# Nanobody mutations at the interface with a Tsi6 family protein

The target is a Tsi6 family immunity protein from Thalassolituus.

Target sequence: MSDYNEKYDLLVSSAVAALEELKKFENQGSSYPWVESIKNQIEFIKTHAENRKNPVKELGNGKTFNYGIVSSRNLTSPDEEVLKDKLDDVTENLQNVWDD

Starting nanobody, numbered sequentially along its chain: QVQLVESGGGLVQAGGSLRLSCTASGRTFSIRRMAWFRQAPGKEREFLATVSWKGDWTYYMDSVKGRFTISRDKGKNTVYLQMDSLKPEDTAVYYCTALPRSDSGSIYWGQGTQVTVSS

Predicted starting complex, target first:
């Protein structure tokens, strides 16, 4: 019937993939604020998706995720395209649960 | 808009191997990701593994990590699930899914293929 649980499973998988890619930036010394900002947002998404809760609704009225903007400003080289693609996948999977 | 056809299921002895295939047709240019789920009798569908359409990253659930391998043949619009070291607990209907790029998001499902692992 509904793909409810499966959509959240796929969202968790995209969040995990993004977090694993972000480790490359954390393991390079002191963490940059923009890396921490993206990481915190994706961890928030992962945690709520694991509990089958819509992360956009859990963030609260009037609040939005901005990891897309932060990544566009900071991930500018071809070598960083993998992280951009994984963050885009998170965004697509968030849209799958948008109307929950 | 996207049709998925699984194949490769069947009966196999415990410890054996099977390779499942899933071929996508229709509006395949919109696909961003493919995945495998399974459903054993009386259980909810279980997510197993996923691969990006580019084939540049994969993710596995712990229950199958190290035993199952998801891969993609870019030339054939096909995703595979290689299943090794099969156990009776792997007996289920296996479903292929495709995740398109879209604002409203839809998951496309194949018809499923039966895998039966005998002791």
């Amino acid at each position: 019937m509904s793909d409810y649980n499966e959509k959240y499973d796929l969202l968790v998988s995209s969040a995990v993939a993004a977090l694993e890619e972000l480790k490359k930036f954390e393991n390079q010394g002191s963490s940059y604020p923009w890396v921490e900002s993206i990481k915190n947002q994706i961890e928030f998404i992962k945690t709520h998706a694991e509990n089958r809760k819509n992360p956009v609704k859990e963030l609260g009225n009037g609040k939005t995720f901005n990891y897309g903007i932060v990544s566009s400003r900071n991930l500018t080289s071809p070598d960083e395209e993998v992280l951009k693609d994984k963050l885009d996948d998170v965004t697509e999977n968030l849209q799958n649960v948008w109307d929950d | 808009q996207v049709q998925l056809v699984e194949s490769g299921g069947g009966l196999v002895q415990a410890g054996g191997s099977l390779r499942l295939s899933c071929t996508a047709s229709g509006r395949t240019f919109s696909i961003r990701r493919m995945a495998w789920f399974r459903q054993a009798p009386g259980k909810e569908r279980e997510f197993l593994a996923t691969v990006s359409w580019k084939g540049d990253w994969t993710y596995y659930m712990d229950s199958v990590k190290g035993r199952f391998t998801i891969s993609r043949d870019k030339g054939k619009n096909t995703v595979y699930l290689q299943m090794d070291s099969l156990k009776p607990e792997d007996t289920a209907v296996y479903y292929c899914t495709a995740l398109p790029r879209s604002d409203s998001g839809s998951i496309y499902w194949g018809q499923g293929t039966q895998v039966t692992v005998s002791s």

All structures and binding outcomes described here come from computational prediction rather than measurement.

## 1. I107N

Mutant I107N shows greatly diminished predicted binding, so the starting nanobody remains the baseline. Ile107, in CDR3, lies against target Lys7, whose long aliphatic stem suits a hydrophobic neighbor. Asparagine is shorter and polar and may cover that stem poorly, although the mutant cannot be placed reliably enough to tell.

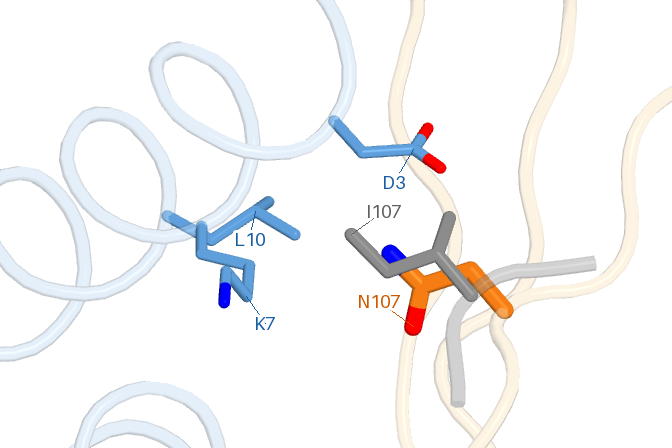
I107N near target Asp3, Lys7 and Leu10, with the old side chain gray, the new one orange and target residues blue. In every panel, a dashed line is a polar contact in that particular model; the text follows the consensus of the predictions, so the two can differ.

## 2. I107V

Carrying I107V, the binder forms a predicted interaction far weaker than that of the baseline, which stays unchanged. Valine keeps isoleucine's branching and hydrophobicity but is one carbon shorter. Its placement is uncertain, yet the result suggests that reaching target Lys7 takes length as well as nonpolar character.

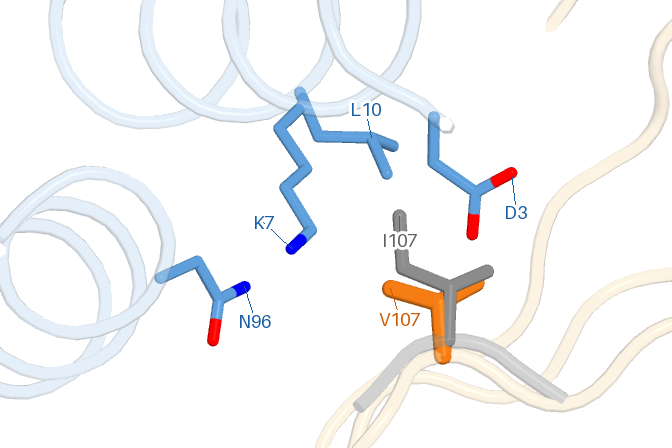
I107V laid onto the earlier design's pose, with target Asp3, Lys7, Leu10 and Asn96.

## 3. L99Y

For the binder carrying L99Y, computed association is strongly disfavored, and the mutation is dropped. Leu99 of CDR3 makes a hydrophobic contact with target Leu10, which framework residues Phe37 and Phe47 also touch. The tyrosine mutant has no dependable binding geometry, possibly because a rigid ring crowds this cluster.

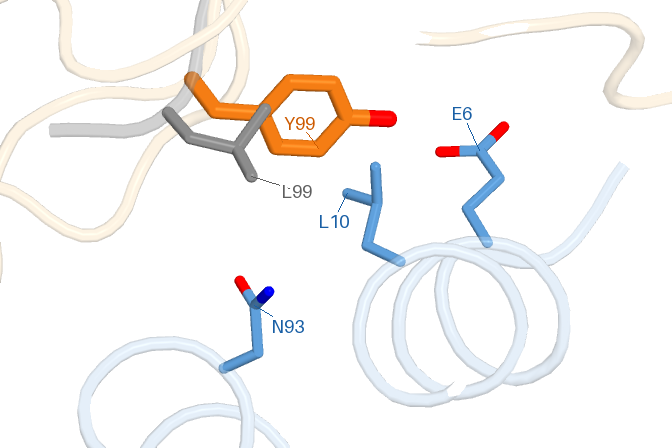
L99Y with target Glu6, Leu10 and Asn93.

## 4. T50R

Mutant T50R is predicted to bind much more weakly than the baseline and is discarded. Thr50, in CDR2, only grazes target Ser13, on a helix already covered by the binder's Phe47 and Tyr59. The model cannot settle on a complex with arginine here; a long, charged side chain may have too little room.

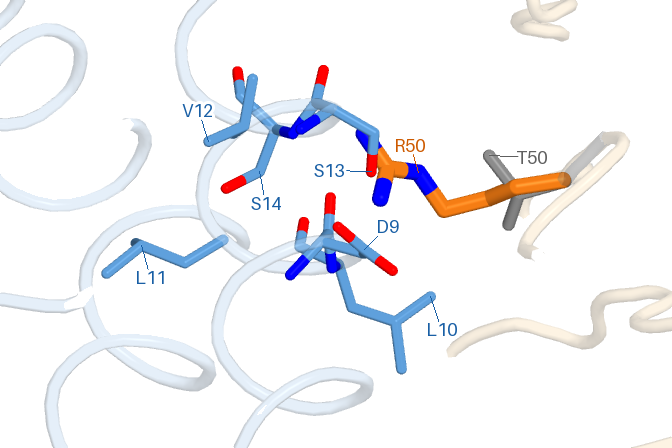
T50R laid onto the earlier design's pose, with target residues Asp9 through Ser14.

## 5. R101N

With R101N, the modelled interaction is weaker than that of the baseline, so arginine stays. Arg101 in CDR3 makes only marginal contact with target Glu92, as does asparagine, so direct contacts do not explain the loss. Arginine's positive charge may attract this acidic region even without a salt bridge.

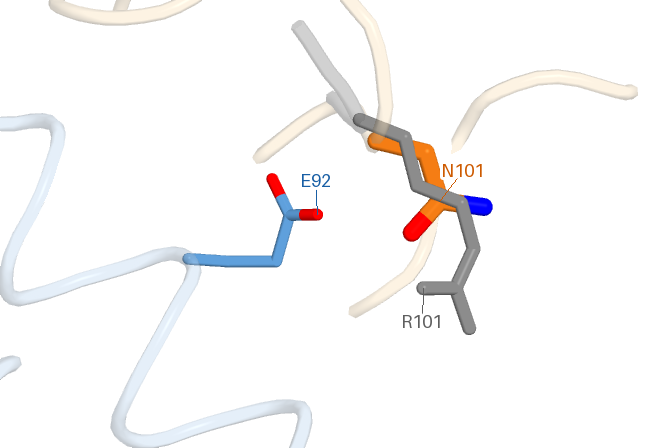
R101N beside target Glu92.

## 6. R101A

For the R101A binder, predicted association is heavily disfavored, and the baseline is retained. Alanine removes both the charge and nearly all of the side chain near target Glu92, and no reliable complex emerges. Position 101 seems to matter more than its faint contact implies, perhaps through electrostatics or the shape of CDR3.

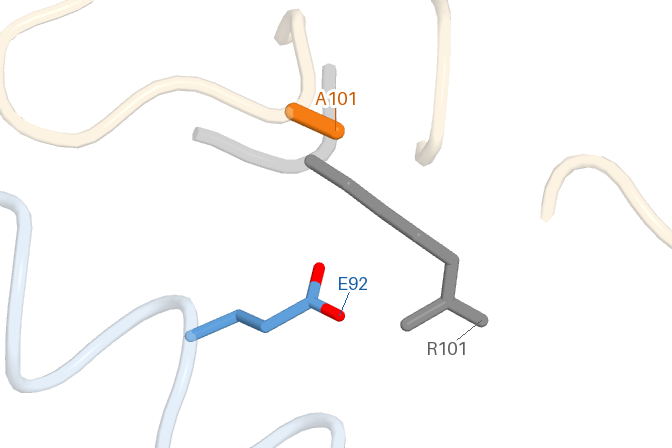
R101A beside target Glu92.

## 7. S104R

Mutant S104R shows enhanced predicted binding and becomes the baseline. Ser104 in CDR3 scarcely reaches target Gln95. Arginine lies along Gln95 and Trp98 at the end of a target helix and forms a salt bridge with Asp99 in the loop beyond. Its long stem and charged tip plausibly suit this mixed aromatic and acidic patch.

Elsewhere, the backbone of binder Gly105 gains a hydrogen bond to target Asn96, and framework Arg45 meets target Met1. These gains apparently outweigh the loss of the salt bridge from Arg45 and the hydrogen bond from framework Trp109 to target Asp3.

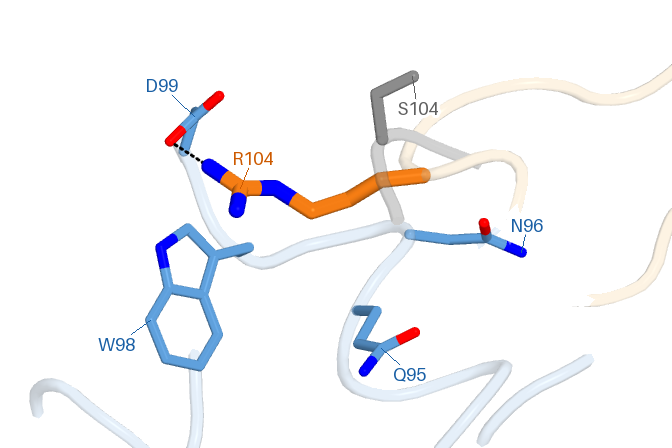
S104R with target Gln95, Asn96, Trp98 and Asp99.

## 8. R33Q

Carrying R33Q, the binder forms a stronger computed interaction than the baseline, and S104R+R33Q is carried forward. Arg33 in CDR1 hydrogen-bonds to target Ser13 and the backbone of Leu10, and makes a salt bridge with Asp89. Glutamine keeps only the Ser13 bond but adds one to target Asn93, while Trp57 in CDR2 gains contact with target Ser13 and Ser14.

There are costs: binder Arg32 also loses its salt bridge with target Asp89, and binder Asp56 comes close to that same negative charge. The net gain suggests that a compact amide fits between the target helices better than arginine does, and that fit matters more here than charge pairing.

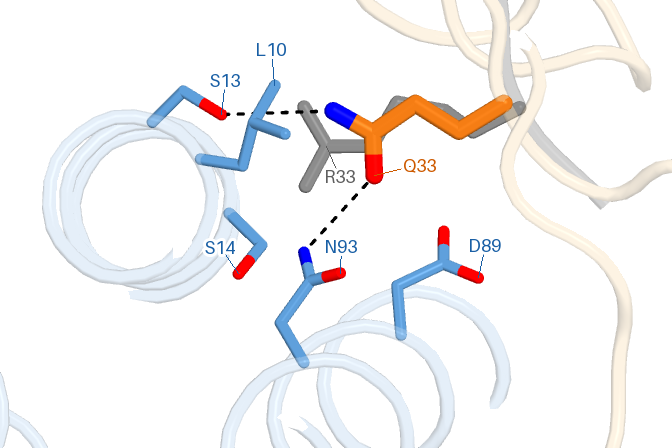
R33Q with target Leu10, Ser13, Ser14, Asp89 and Asn93.

## 9. S102G

For the binder carrying S102G, predicted association is on par with the baseline, which keeps its serine. This CDR3 residue hydrogen-bonds to target Glu92 through the backbone, and glycine does the same. The serine side chain therefore appears to contribute little.

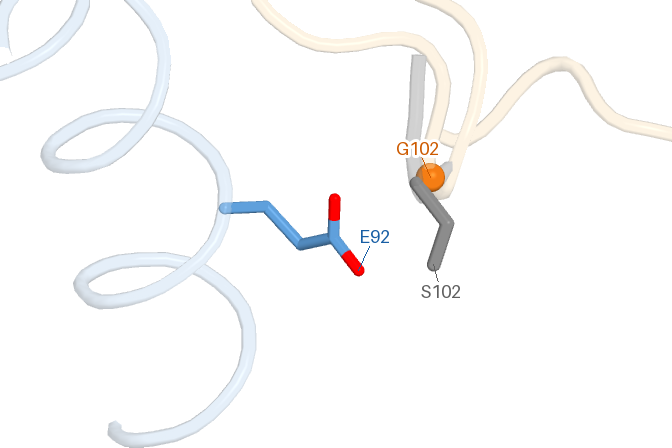
S102G beside target Glu92.

## 10. Q33S

Mutant Q33S shows sharply diminished predicted binding and is not kept. Whereas Gln33 links target Ser13 and Asn93, serine makes no persistent contact, probably because it is too short. Binder Phe37 also parts from target Leu10, and Arg104 from target Gln95. A new contact between binder Ile107 and target Glu6 does not compensate.

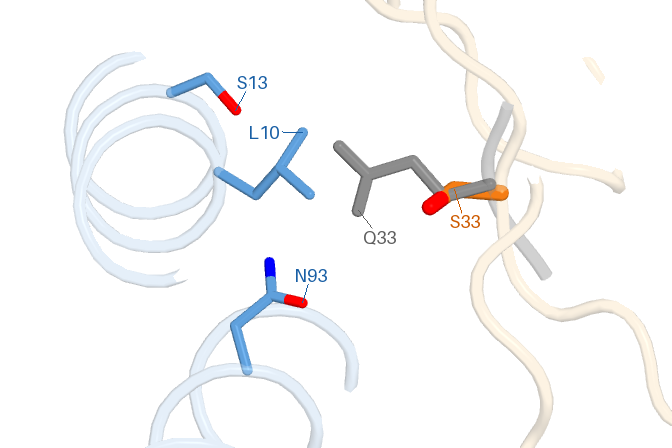
Q33S with target Leu10, Ser13 and Asn93.

## 11. R101K

With R101K, the modelled interaction roughly matches that of the baseline, which is unchanged. Arg101 by now rests against target Glu92; lysine only brushes it, and binder Arg104 loses contact with target Gln95. Tolerance of lysine, set against the earlier losses with asparagine and alanine, points to a preference for a long, positive side chain.

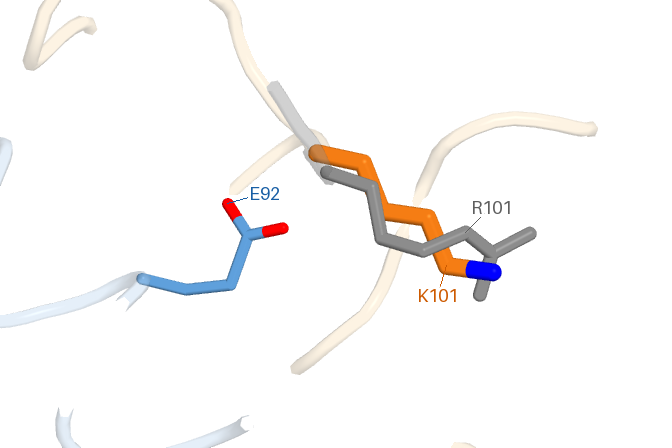
R101K beside target Glu92.

## 12. D56N

For the D56N binder, computed association is comparable to the baseline, and the mutation is not adopted. Asp56 in CDR2 sits near target Asp85 and Asp89, where like charges should repel. Asparagine removes the charge but only skims target Val82, Asp85 and Lys86, and binder Arg104 slips off target Gln95. The repulsion may be mild, or its relief offset by that loss.

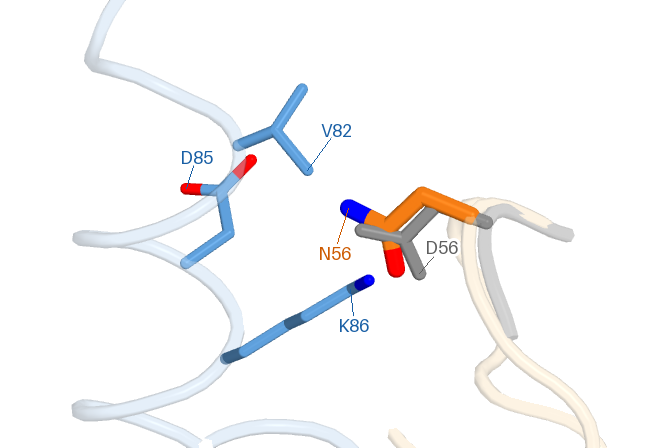
D56N with target Val82, Asp85 and Lys86.

## 13. L99G

Mutant L99G is predicted to bind far more weakly, so the baseline keeps leucine. Glycine hardly touches target Leu10, and binder Phe37 and Phe47 lose their hold on it too, while Arg32 loses its hydrogen bond to target Asn93. New contacts from binder Gln33 to target Leu10 and from Ile107 to target Glu6 do not make up the deficit. The side chain at 99 seems to support the whole hydrophobic cluster.

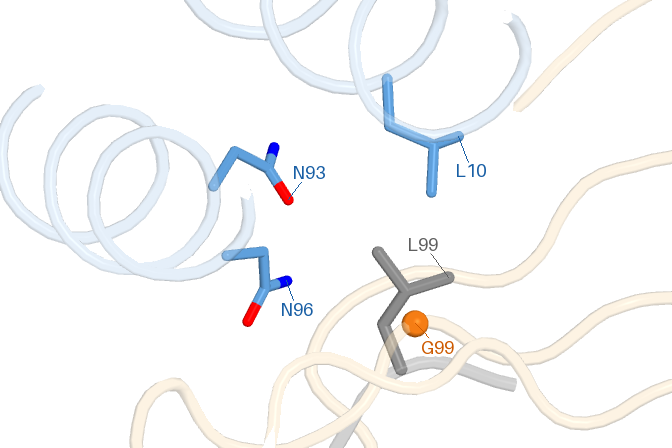
L99G with target Leu10, Asn93 and Asn96.

## 14. I107Q

Carrying I107Q, the binder forms a weaker predicted interaction than the baseline, and isoleucine is retained. Glutamine trades close contact with target Lys7 for glancing contact with Lys7 and Leu10. Binder Trp109 no longer rests against target Asp3, and Asp56 moves away from target Asp85. Together with the asparagine and valine results, this suggests that position 107 needs both reach and hydrophobic bulk.

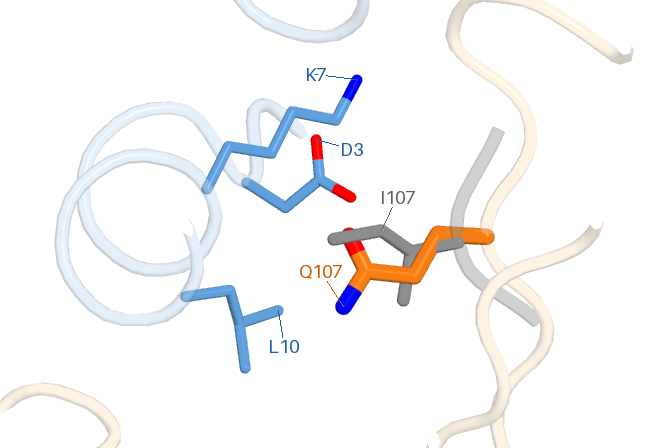
I107Q with target Asp3, Lys7 and Leu10.

## 15. Q33W

For the binder carrying Q33W, modelled association is strongly disfavored, and glutamine stays. The amide that bonds to target Ser13 and Asn93 gives way to a bulky indole, and the model finds no trustworthy arrangement. Tryptophan is probably too large and rigid for a site where arginine also does less well and serine falls short.

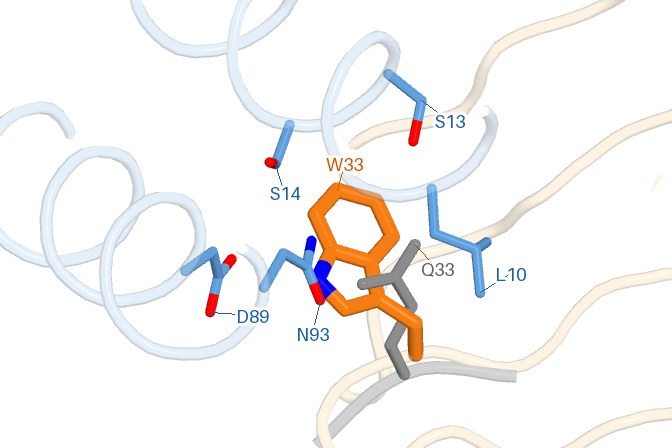
Q33W with target Leu10, Ser13, Ser14, Asp89 and Asn93.

## 16. D56T

Mutant D56T preserves predicted binding without displacing the baseline. Threonine removes the negative charge near target Asp85 and Asp89 and makes only slight contact with target Lys86. Since neither neutral replacement helps, the repulsion at this CDR2 position appears to cost little.

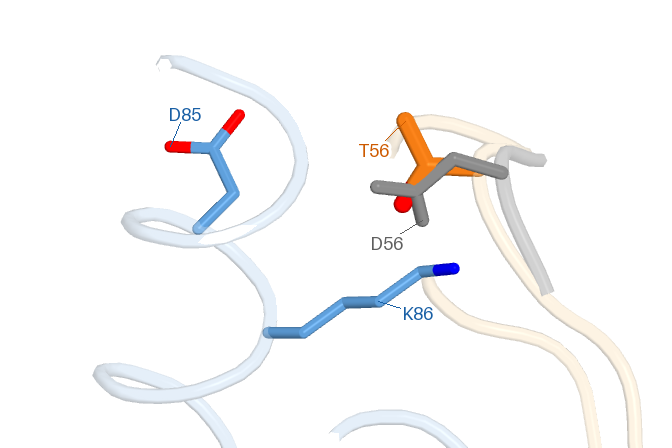
D56T with target Asp85 and Lys86.

## 17. L99Q

With L99Q, the computed interaction is about equal to that of the baseline, which stands. Glutamine lies against target Leu10 as leucine does, and binder Ile107 gains contact with Leu10 as well. Given the large losses with glycine and tyrosine, size seems to matter more than strict hydrophobicity at position 99.

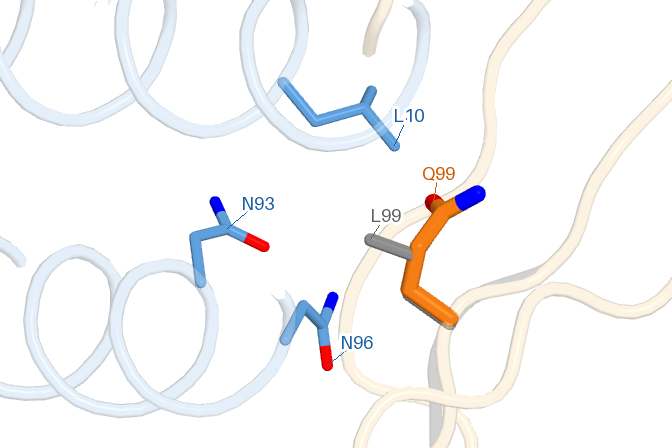
L99Q with target Leu10, Asn93 and Asn96.

## The resulting design and the target's preferences

The best design is S104R+R33Q. It is predicted to bind far better than the starting nanobody, and its interface is modelled with confidence.

Final sequence: QVQLVESGGGLVQAGGSLRLSCTASGRTFSIRQMAWFRQAPGKEREFLATVSWKGDWTYYMDSVKGRFTISRDKGKNTVYLQMDSLKPEDTAVYYCTALPRSDRGSIYWGQGTQVTVSS

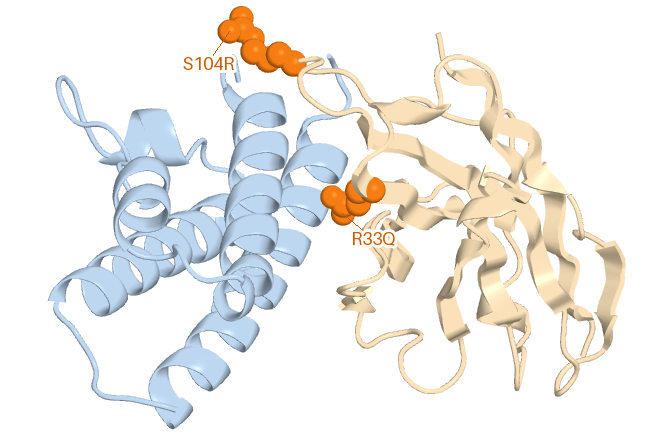
The final complex, with the target pale blue, the binder pale orange and the side chains that differ from the start as orange spheres.

The predictions favor a binder that covers the target helix bearing Leu10 with closely fitted side chains. Position 99 needs a medium-sized residue, leucine or glutamine, against Leu10, and position 107 does best with isoleucine against target Lys7. Binder Phe37, Phe47, Trp57, Tyr59 and Trp109 supply aromatic cover, while Arg45 and Lys54 pair with target Glu6 and Asp85, though none of these was varied.

Between the helices, the preferred residue at binder position 33 is glutamine, whose amide links target Ser13 and Asn93. Along the target's acidic C-terminal stretch, long, positive side chains are favored: arginine or lysine at 101 near Glu92, and arginine at 104 against Trp98 and Asp99. Binder Arg32 adds a salt bridge to Glu92 and a hydrogen bond to Asn93. Positions 56 and 102 tolerate the small substitutions tried, without gain.

The predictions argue against large rings at binder positions 33 and 99, very small residues at 33, 99 and 101, loss of the charge at 101, shorter or polar residues at 107, and arginine at 50.